Designing a minibinder for a KTSC domain-containing protein

The target is a KTSC domain-containing protein from Dyadobacter luteus: MLACRNSISGEKLLASINTIKSDLENMVAAKSCAANAGDCRLKVIFEPSGCPLVYVYNSKDVDSLKLASKFSELKRLQREYAIDNPIGPVCDYYILDSLYVKDCKCVAGLKGRGF

The starting binder is: MKLKILMVEVDQLRPDLIHVVFAYKPDSAKPTEKGKSNALPFKLYPGESEAEIYRRAYELAERKVAELAQ

In silico complex, binder last:
């Protein structure tokens, strides 16, 4: 018999994390043509392993309070998952330091102001 | 190795832990070139100032980067 608490709770937590990630992708998906770079937003959430999750979106496409709530829930679940699942990948990292509009979509890019 | 602290944050579930997220890459890398990121937990001591916490986080990240470079 497995150590059921870790195996079962880990599967549930991972499924919940994946659901929230899918919800976030849907919430930030382009719904209208972005007209102004000033409306673009960049949100970076770091997983417990240090991997960046990057969301680039038009603020006019989203309910900011619902989005903030989803980010907070994701972060909480990832910390809970990491208690019993500490191993994660070493991740590629890019400093995204600009926001602009390309082909009606908000895009993040590299200006070279990073380290 | 270049090193940059990206985030230092108290664990919302385990208030005696703090996390440092950091990025690193070779000294020869250009600012636009990709690096690697990683994270470490460490114990939060009662009464530590923000400056003390940052110093310990930086020292731990430096040590980890030295290990990873080998």
């Amino acid at each position: 018999m497995l150590a059921c608490r870790n195996s079962i709770s880990g599967e549930k937590l991972l499924a919940s994390i994946n659901t929230i990630k899918s919800d976030l992708e849907n919430m930030v998906a382009a719904k209208s043509c972005a007209a102004n770079a000033g409306d673009c937003r960049l949100k970076v959430i770091f997983e417990p392993s240090g991997c960046p999750l990057v969301y680039v979106y038009n603020s006019k496409d989203v309910d900011s309070l619902k989005l903030a709530s989803k980010f907070s829930e994701l972060k909480r679940l990832q910390r809970e998952y990491a208690i019993d699942n500490p191993i994660g990948p070493v991740c590629d990292y890019y400093i995204l330091d600009s926001l602009y509009v390309k082909d009606c979509k908000c895009v993040a890019g590299l200006k070279g102001r990073g380290f | 190795m270049k090193l940059k602290i990206l985030m230092v944050e108290v664990d919302q579930l385990r208030p005696d832990l703090i996390h440092v997220v950091f990025a690193y890459k070779p000294d020869s890398a250009k600012p636009t070139e990709k690096g690697k990121s990683n994270a470490l937990p460490f114990k939060l001591y009662p009464g530590e100032s923000e400056a003390e916490i940052y110093r310990r986080a930086y020292e731990l990240a430096e040590r980890k980067v030295a290990e990873l470079a080998q």

All structures and binding outcomes here are computed predictions, not laboratory measurements.

Does changing binder leucine 6 to arginine gain or lose predicted affinity against the starting design, our first reference? It loses a great deal. In the first strand, Leu6 rests against target Phe46 and Tyr93, whereas the variant cannot be placed reliably. Burying a charge against these aromatic rings is probably costly.

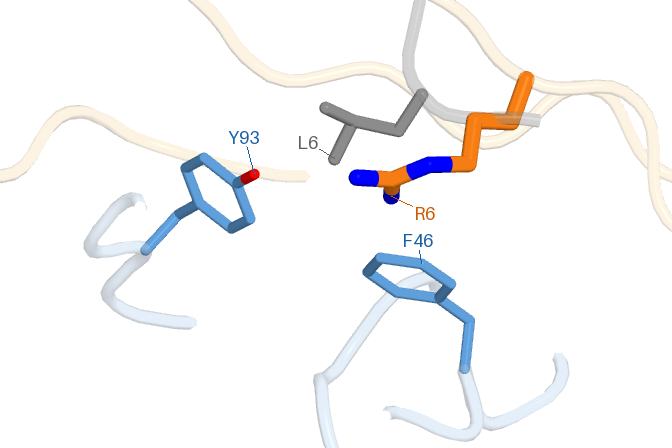
Leucine 6 to arginine, overlaid on the reference pose, with the old side chain gray, the new one orange, and target Phe46 and Tyr93 blue. Only one of the repeated predictions is pictured each time, with dashes for its possible hydrogen bonds; some don't hold up in repeat predictions, and the text doesn't count them.

Suppose the binder changes glutamine 12 to asparagine and lysine 25 to glutamate: is that an upgrade? No, a predicted downgrade. Loop position 12 only grazes the target either way. In the second strand, Lys25 hydrogen-bonds to the backbone of target Phe115, while Glu25 bonds to target Gly114 and touches Arg113 and Phe115. An acid may suit the target chain's end less well, though neither change is tested alone.

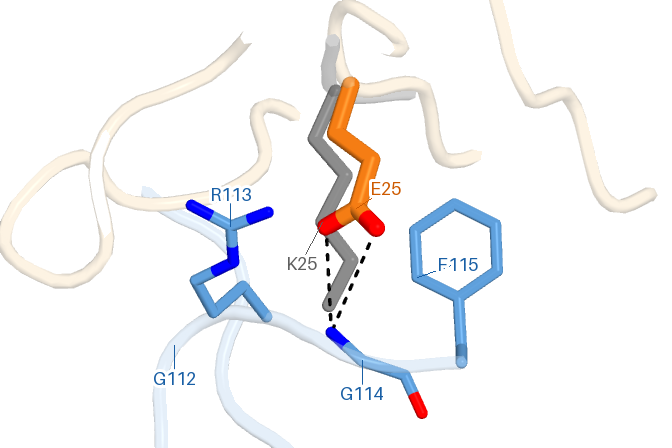
Lysine 25 to glutamate, beside target Gly112, Arg113, Gly114 and Phe115.

Is it true that changing binder glutamine 12 to aspartate and alanine 23 to serine leaves binding unaffected? No, predicted binding drops sharply. Gln12 brushes target Lys75 and Arg76, and Ala23, in the second strand, meets target Phe115. The variant's placement is uncertain. A hydroxyl beside that ring may be unwelcome, but the aspartate could also be responsible.

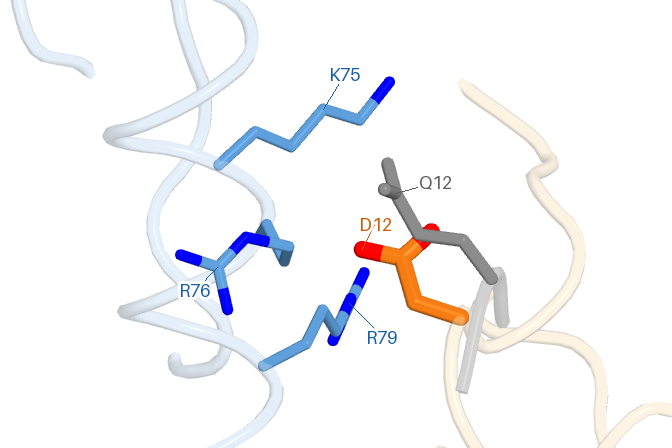
Glutamine 12 to aspartate, overlaid on the reference pose near target Lys75, Arg76 and Arg79.

Does changing binder lysine 4 to valine and alanine 39 to histidine push predicted affinity up or down? Down. Lys4, in the first strand, lies against target Ile95 and Phe115, while Ala39, in the third, pairs backbones with target Ser49. No dependable arrangement emerges for the variant, so crowding by histidine is only one possibility.

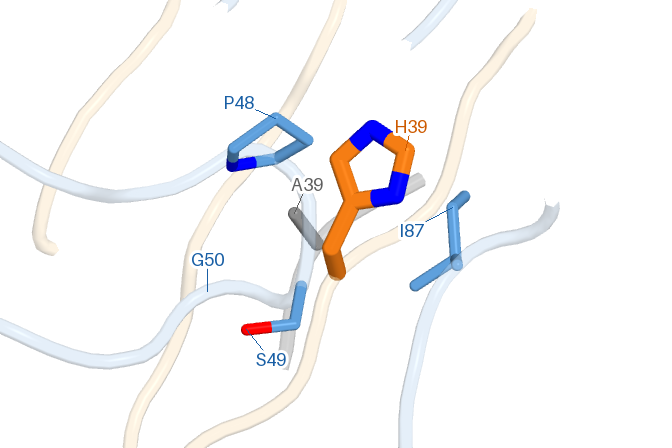
Alanine 39 to histidine, near target Pro48, Ser49, Gly50 and Ile87.

Is affinity gained or lost by changing binder lysine 4 to leucine and lysine 64 to arginine? It is predicted to be gained, and this becomes the reference. Leu4 gives up target Ile95 but keeps Phe115, a plausible partner for a hydrophobic side chain. Position 64, in the binder's helix, has no steady contact before or after. Binder Asn38 adds a hydrogen bond to the backbone of target Ser49. Neither change can take sole credit.

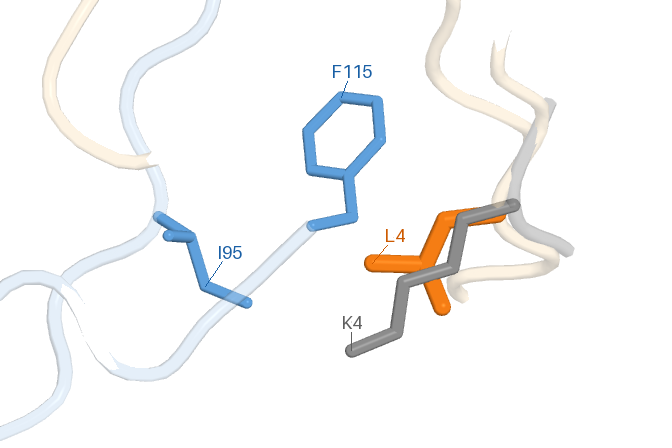
Lysine 4 to leucine, beside target Ile95 and Phe115.

Would changing binder histidine 19 to arginine be an upgrade? Yes, a predicted upgrade, and it is carried forward. In the second strand, His19 hydrogen-bonds to target Arg79. Arg19 instead reaches the backbones of target Pro48 and Pro86, whose carbonyl oxygens probably suit a long hydrogen-bond donor. Binder Leu13 loses its contacts, but binder Asp11 and Arg14 form salt bridges with target Arg79 and Glu80, respectively, and binder Leu17 meets target Ile83.

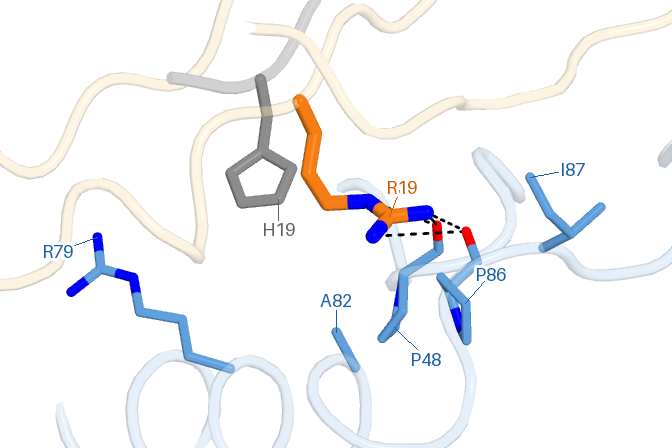
Histidine 19 to arginine, among target Pro48, Arg79, Ala82 and Pro86.

Does changing binder leucine 17 to glycine leave binding as it is? No, modelled binding falls steeply. Glycine removes the side chain touching target Ile83 and may also loosen the binder's second strand. The variant finds no convincing position on the target.

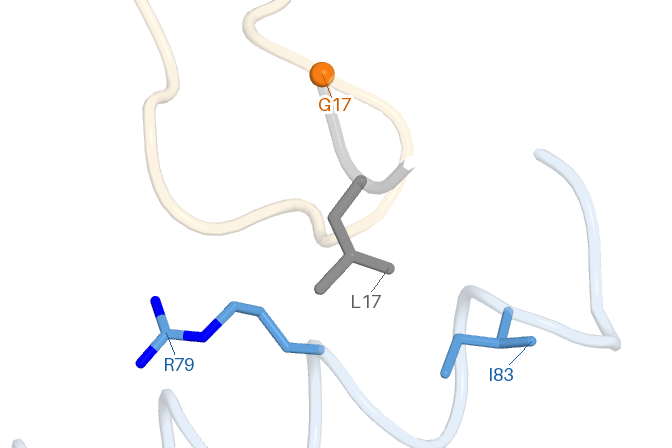
Leucine 17 to glycine, near target Arg79 and Ile83.

Which way does changing binder methionine 7 to glutamate move predicted affinity? Neither direction, it seems, so the reference stays. Both side chains reach from the first strand to target Phe46. A salt bridge appears between binder Glu9 and target Arg79 as another disappears between binder Arg14 and target Glu80, perhaps an even trade.

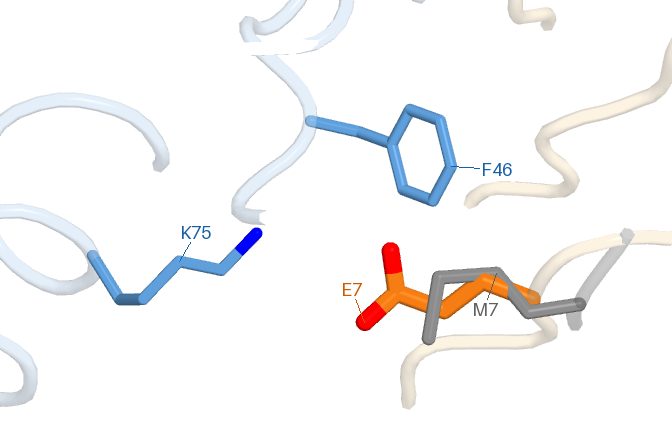
Methionine 7 to glutamate, beside target Phe46 and Lys75.

Does the binder gain or lose affinity on changing leucine 6 to phenylalanine and arginine 64 to asparagine? It is predicted to lose heavily. Leu6 fits against target Phe46 and Tyr93, while Arg64 skims target Ile87 and Gly88. The variant has no trustworthy fit. A ring may be too bulky at position 6, although losing the arginine could matter too.

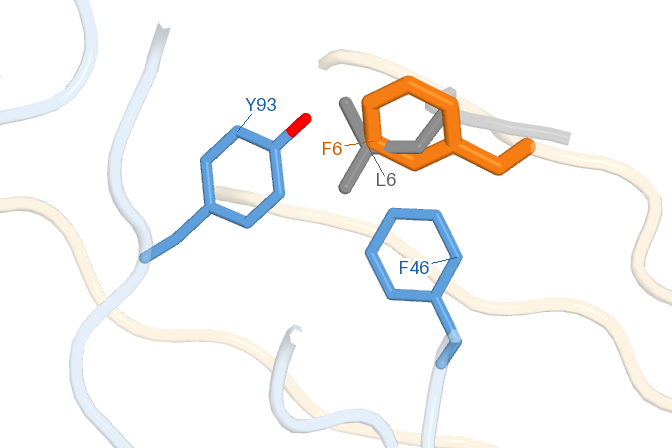
Leucine 6 to phenylalanine, beside target Phe46 and Tyr93.

Suppose a round combines binder methionine 7 to glutamate with isoleucine 18 to alanine: is that an upgrade? Yes, a predicted upgrade, and both enter the reference. Glu7 still touches target Phe46, and position 18, in the second strand, has no steady contact either way. Binder Glu9 gains a salt bridge to target Arg79, and binder Arg14 replaces Leu17 against target Ile83. Since Glu7 alone is neutral, Ala18 appears to make the difference, at least alongside it, perhaps by shifting how the strands sit.

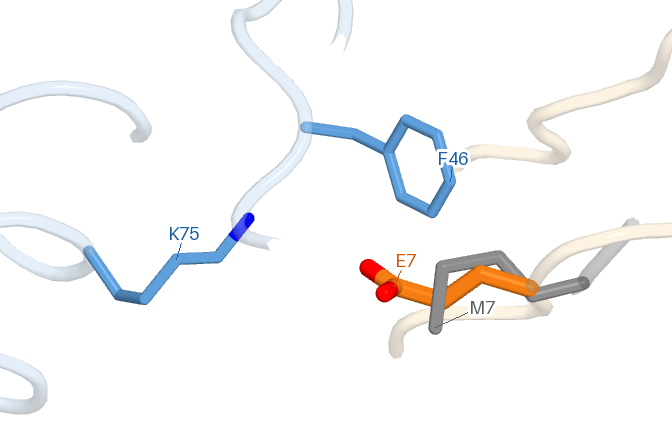
Methionine 7 to glutamate, with target Phe46 and Lys75.

Is binding unaffected by changing binder leucine 68 to phenylalanine? No, it is expected to drop. Both residues reach from the helix to target Val90, but binder Glu7 loses target Phe46 and binder Pro31 loses its backbone bond to target Phe115. Despite some new contacts elsewhere, the larger ring may nudge the binder into a poorer fit.

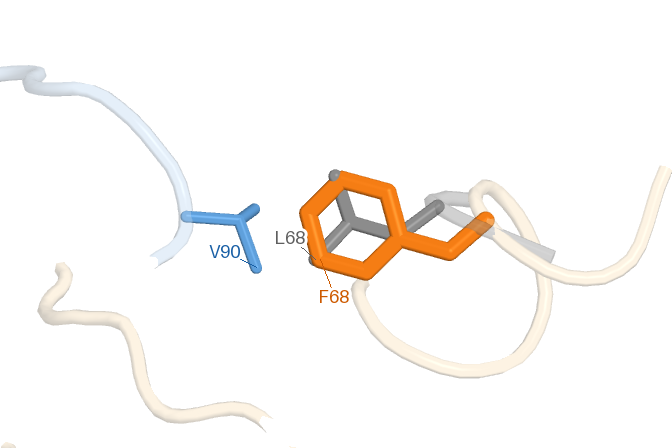
Leucine 68 to phenylalanine, beside target Val90.

Does predicted affinity go up or down on changing binder leucine 4 to lysine and arginine 19 to histidine? Far down. Lys4 regains target Ile95, but His19 merely brushes target Arg79 and Ala82, without arginine's hydrogen bonds to target Pro48 and Pro86. That loss is a plausible cause, though this round cannot separate the two reversions.

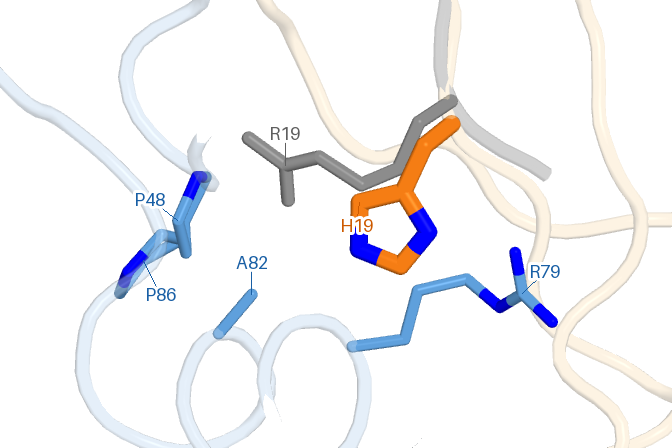
Arginine 19 to histidine, among target Pro48, Arg79, Ala82 and Pro86.

Does changing binder asparagine 38 to aspartate and proline 41 to leucine bring a gain or a loss? A large loss of predicted affinity. Both sit in the third strand. Asn38 hydrogen-bonds to the backbones of target Ser49, Gly88 and Pro89, while Asp38 retains only a contact with target Val90, probably because a carboxylate cannot donate hydrogen bonds. Leu41 also meets target Pro86 more loosely than Pro41 does, so either change may contribute.

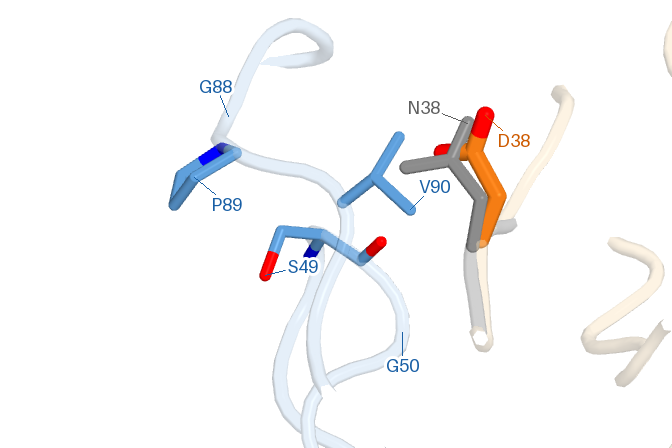
Asparagine 38 to aspartate, among target Ser49, Gly88, Pro89 and Val90.

Would it be an upgrade to change binder arginine 19 to histidine and valine 21 to threonine? No, a major predicted downgrade. His19 touches target Arg79, again without arginine's backbone bonds. Thr21, also in the second strand, keeps valine's contact with target Phe46 and adds Gly50, but brings a polar group to a hydrophobic patch. Both could be costly.

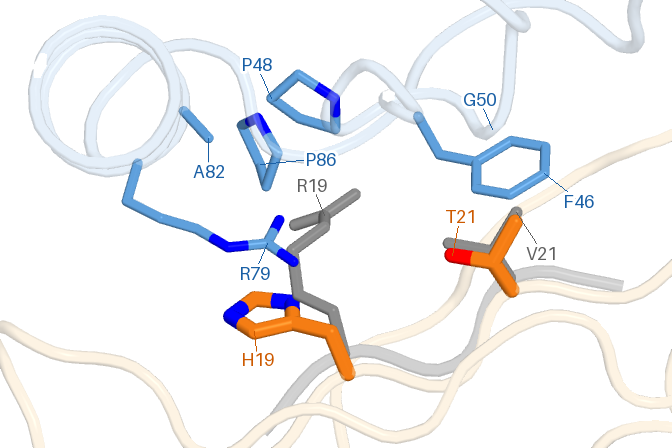
Arginine 19 to histidine and valine 21 to threonine, near target Phe46, Pro48, Gly50, Arg79 and Pro86.

Is it true that changing binder arginine 64 to leucine makes no difference? No, computed binding drops greatly. Arg64 only skims target Ile87 and Gly88, and Leu64 has no steady partner, so direct contacts hardly explain the size. The effect may be indirect, as binder Asn38 and Pro31 lose hydrogen bonds to target Ser49 and Phe115, respectively.

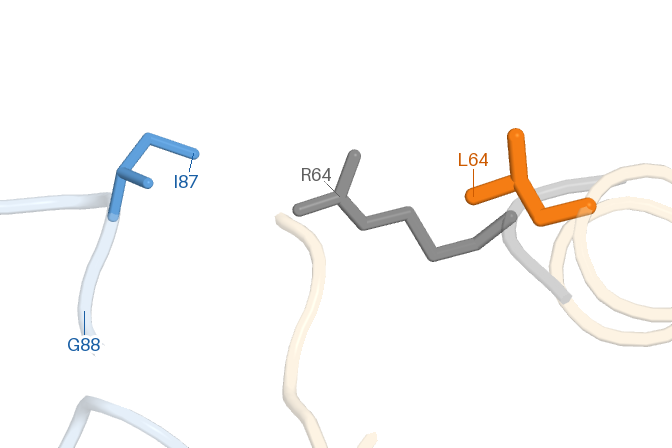
Arginine 64 to leucine, near target Ile87 and Gly88.

Does changing binder serine 37 to arginine and proline 41 to leucine raise or lower predicted affinity? It lowers it severely. In the third strand, Ser37 pairs backbones with target Cys91, hydrogen-bonds to target Gly50 and nestles against target Tyr93, while binder Pro41 touches target Pro86. The variant's position is unresolved. Arginine probably lacks room, but Leu41 may share the blame.

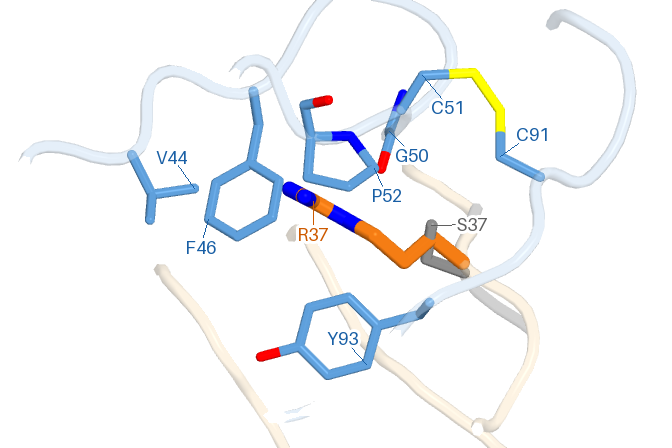
Serine 37 to arginine, overlaid on the reference pose among target Phe46, Gly50, Cys91 and Tyr93.

Is predicted affinity gained or lost by changing binder lysine 2 to isoleucine and alanine 39 to lysine? Much is lost. Lys2, in the first strand, lies against target Phe115, and Ala39 pairs with target Ser49. The new contacts cannot be established. Both larger residues tried at binder position 39 accompany losses, suggesting limited space, though neither is tested alone.

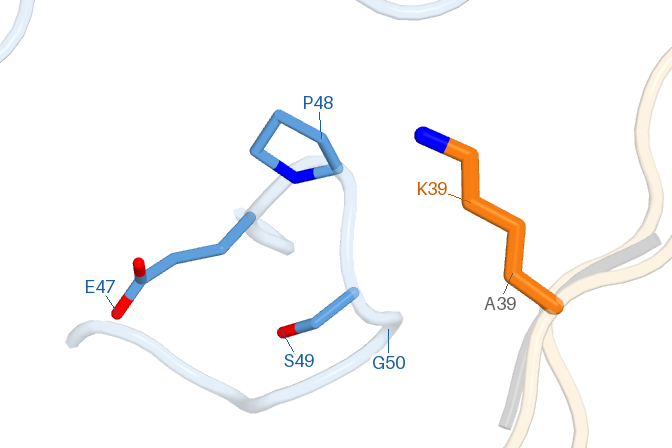
Alanine 39 to lysine, near target Glu47, Pro48, Ser49 and Gly50.

Suppose the binder changes leucine 3 to glycine and proline 31 to methionine: is that an upgrade? No, a modelled downgrade. Leu3 has no steady target contact, and Gly3 only grazes target Phe115. In the loop, Met31 touches target Gly114 and Phe115 but lacks Pro31's backbone bond to the latter. Added flexibility in either the first strand or the loop may be responsible.

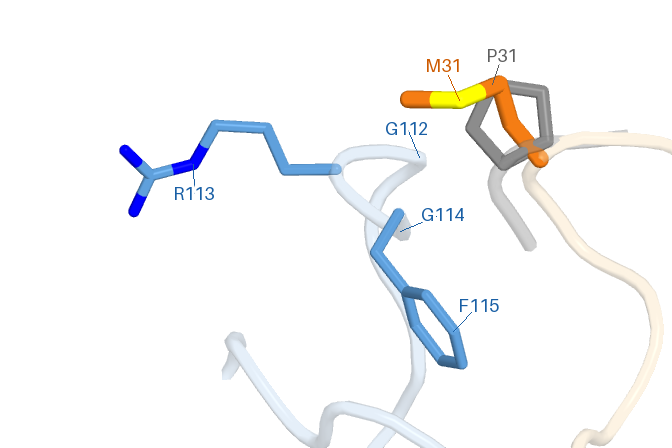
Proline 31 to methionine, beside target Gly112, Arg113, Gly114 and Phe115.

Does changing binder arginine 14 to lysine leave predicted binding unaffected? Yes, essentially, and the reference stays. This loop position keeps its contact with target Ile83 but loses the salt bridge to target Glu80, suggesting that the bridge contributes little.

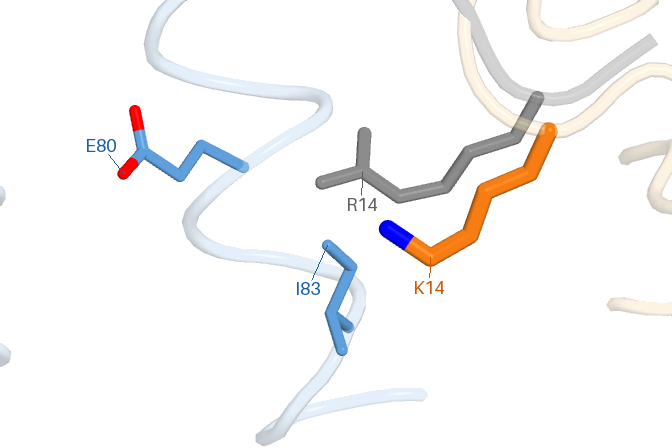
Arginine 14 to lysine, near target Glu80 and Ile83.

The best design comes from round ten and is predicted to bind far better than the start, with a confidently modelled interface. It carries lysine 4 to leucine, methionine 7 to glutamate, isoleucine 18 to alanine, histidine 19 to arginine and lysine 64 to arginine.

Its sequence is: MKLLILEVEVDQLRPDLARVVFAYKPDSAKPTEKGKSNALPFKLYPGESEAEIYRRAYELAERRVAELAQ

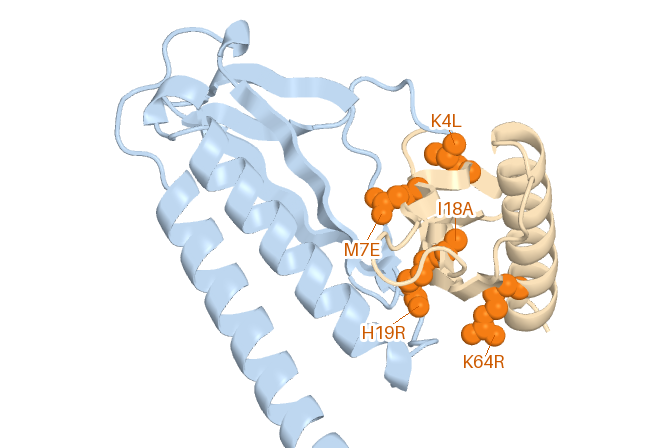
The final complex, with the target pale blue, the binder pale orange and the side chains that differ from the start as orange spheres.

The predictions favor a binder whose third strand pairs with the target's backbone, joining binder Gly35, Ser37 and Ala39 to target Tyr93, Cys91 and Ser49. Small side chains seem to suit binder positions 37 and 39, with a hydrogen-bond donor at 38 and proline at 41. Compact hydrophobic residues, binder Leu4, Leu6, Val21 and Ala23, cover target Phe46, Tyr93 and Phe115. Arginine is favored at binder position 19, where it reaches backbone carbonyls, and at 64, for less clear reasons. Around these, binder Glu9 complements target Lys75 and Arg79, and binder Lys34 and Lys36 complement target Asp92.

The predictions tolerate methionine or glutamate at binder position 7, and arginine or lysine at 14. They disfavor arginine at 6, glycine at 17, leucine at 64 and phenylalanine at 68. Less certainly, because the changes come in pairs, they also discourage added bulk along the third strand and polar replacements at 21 and 23.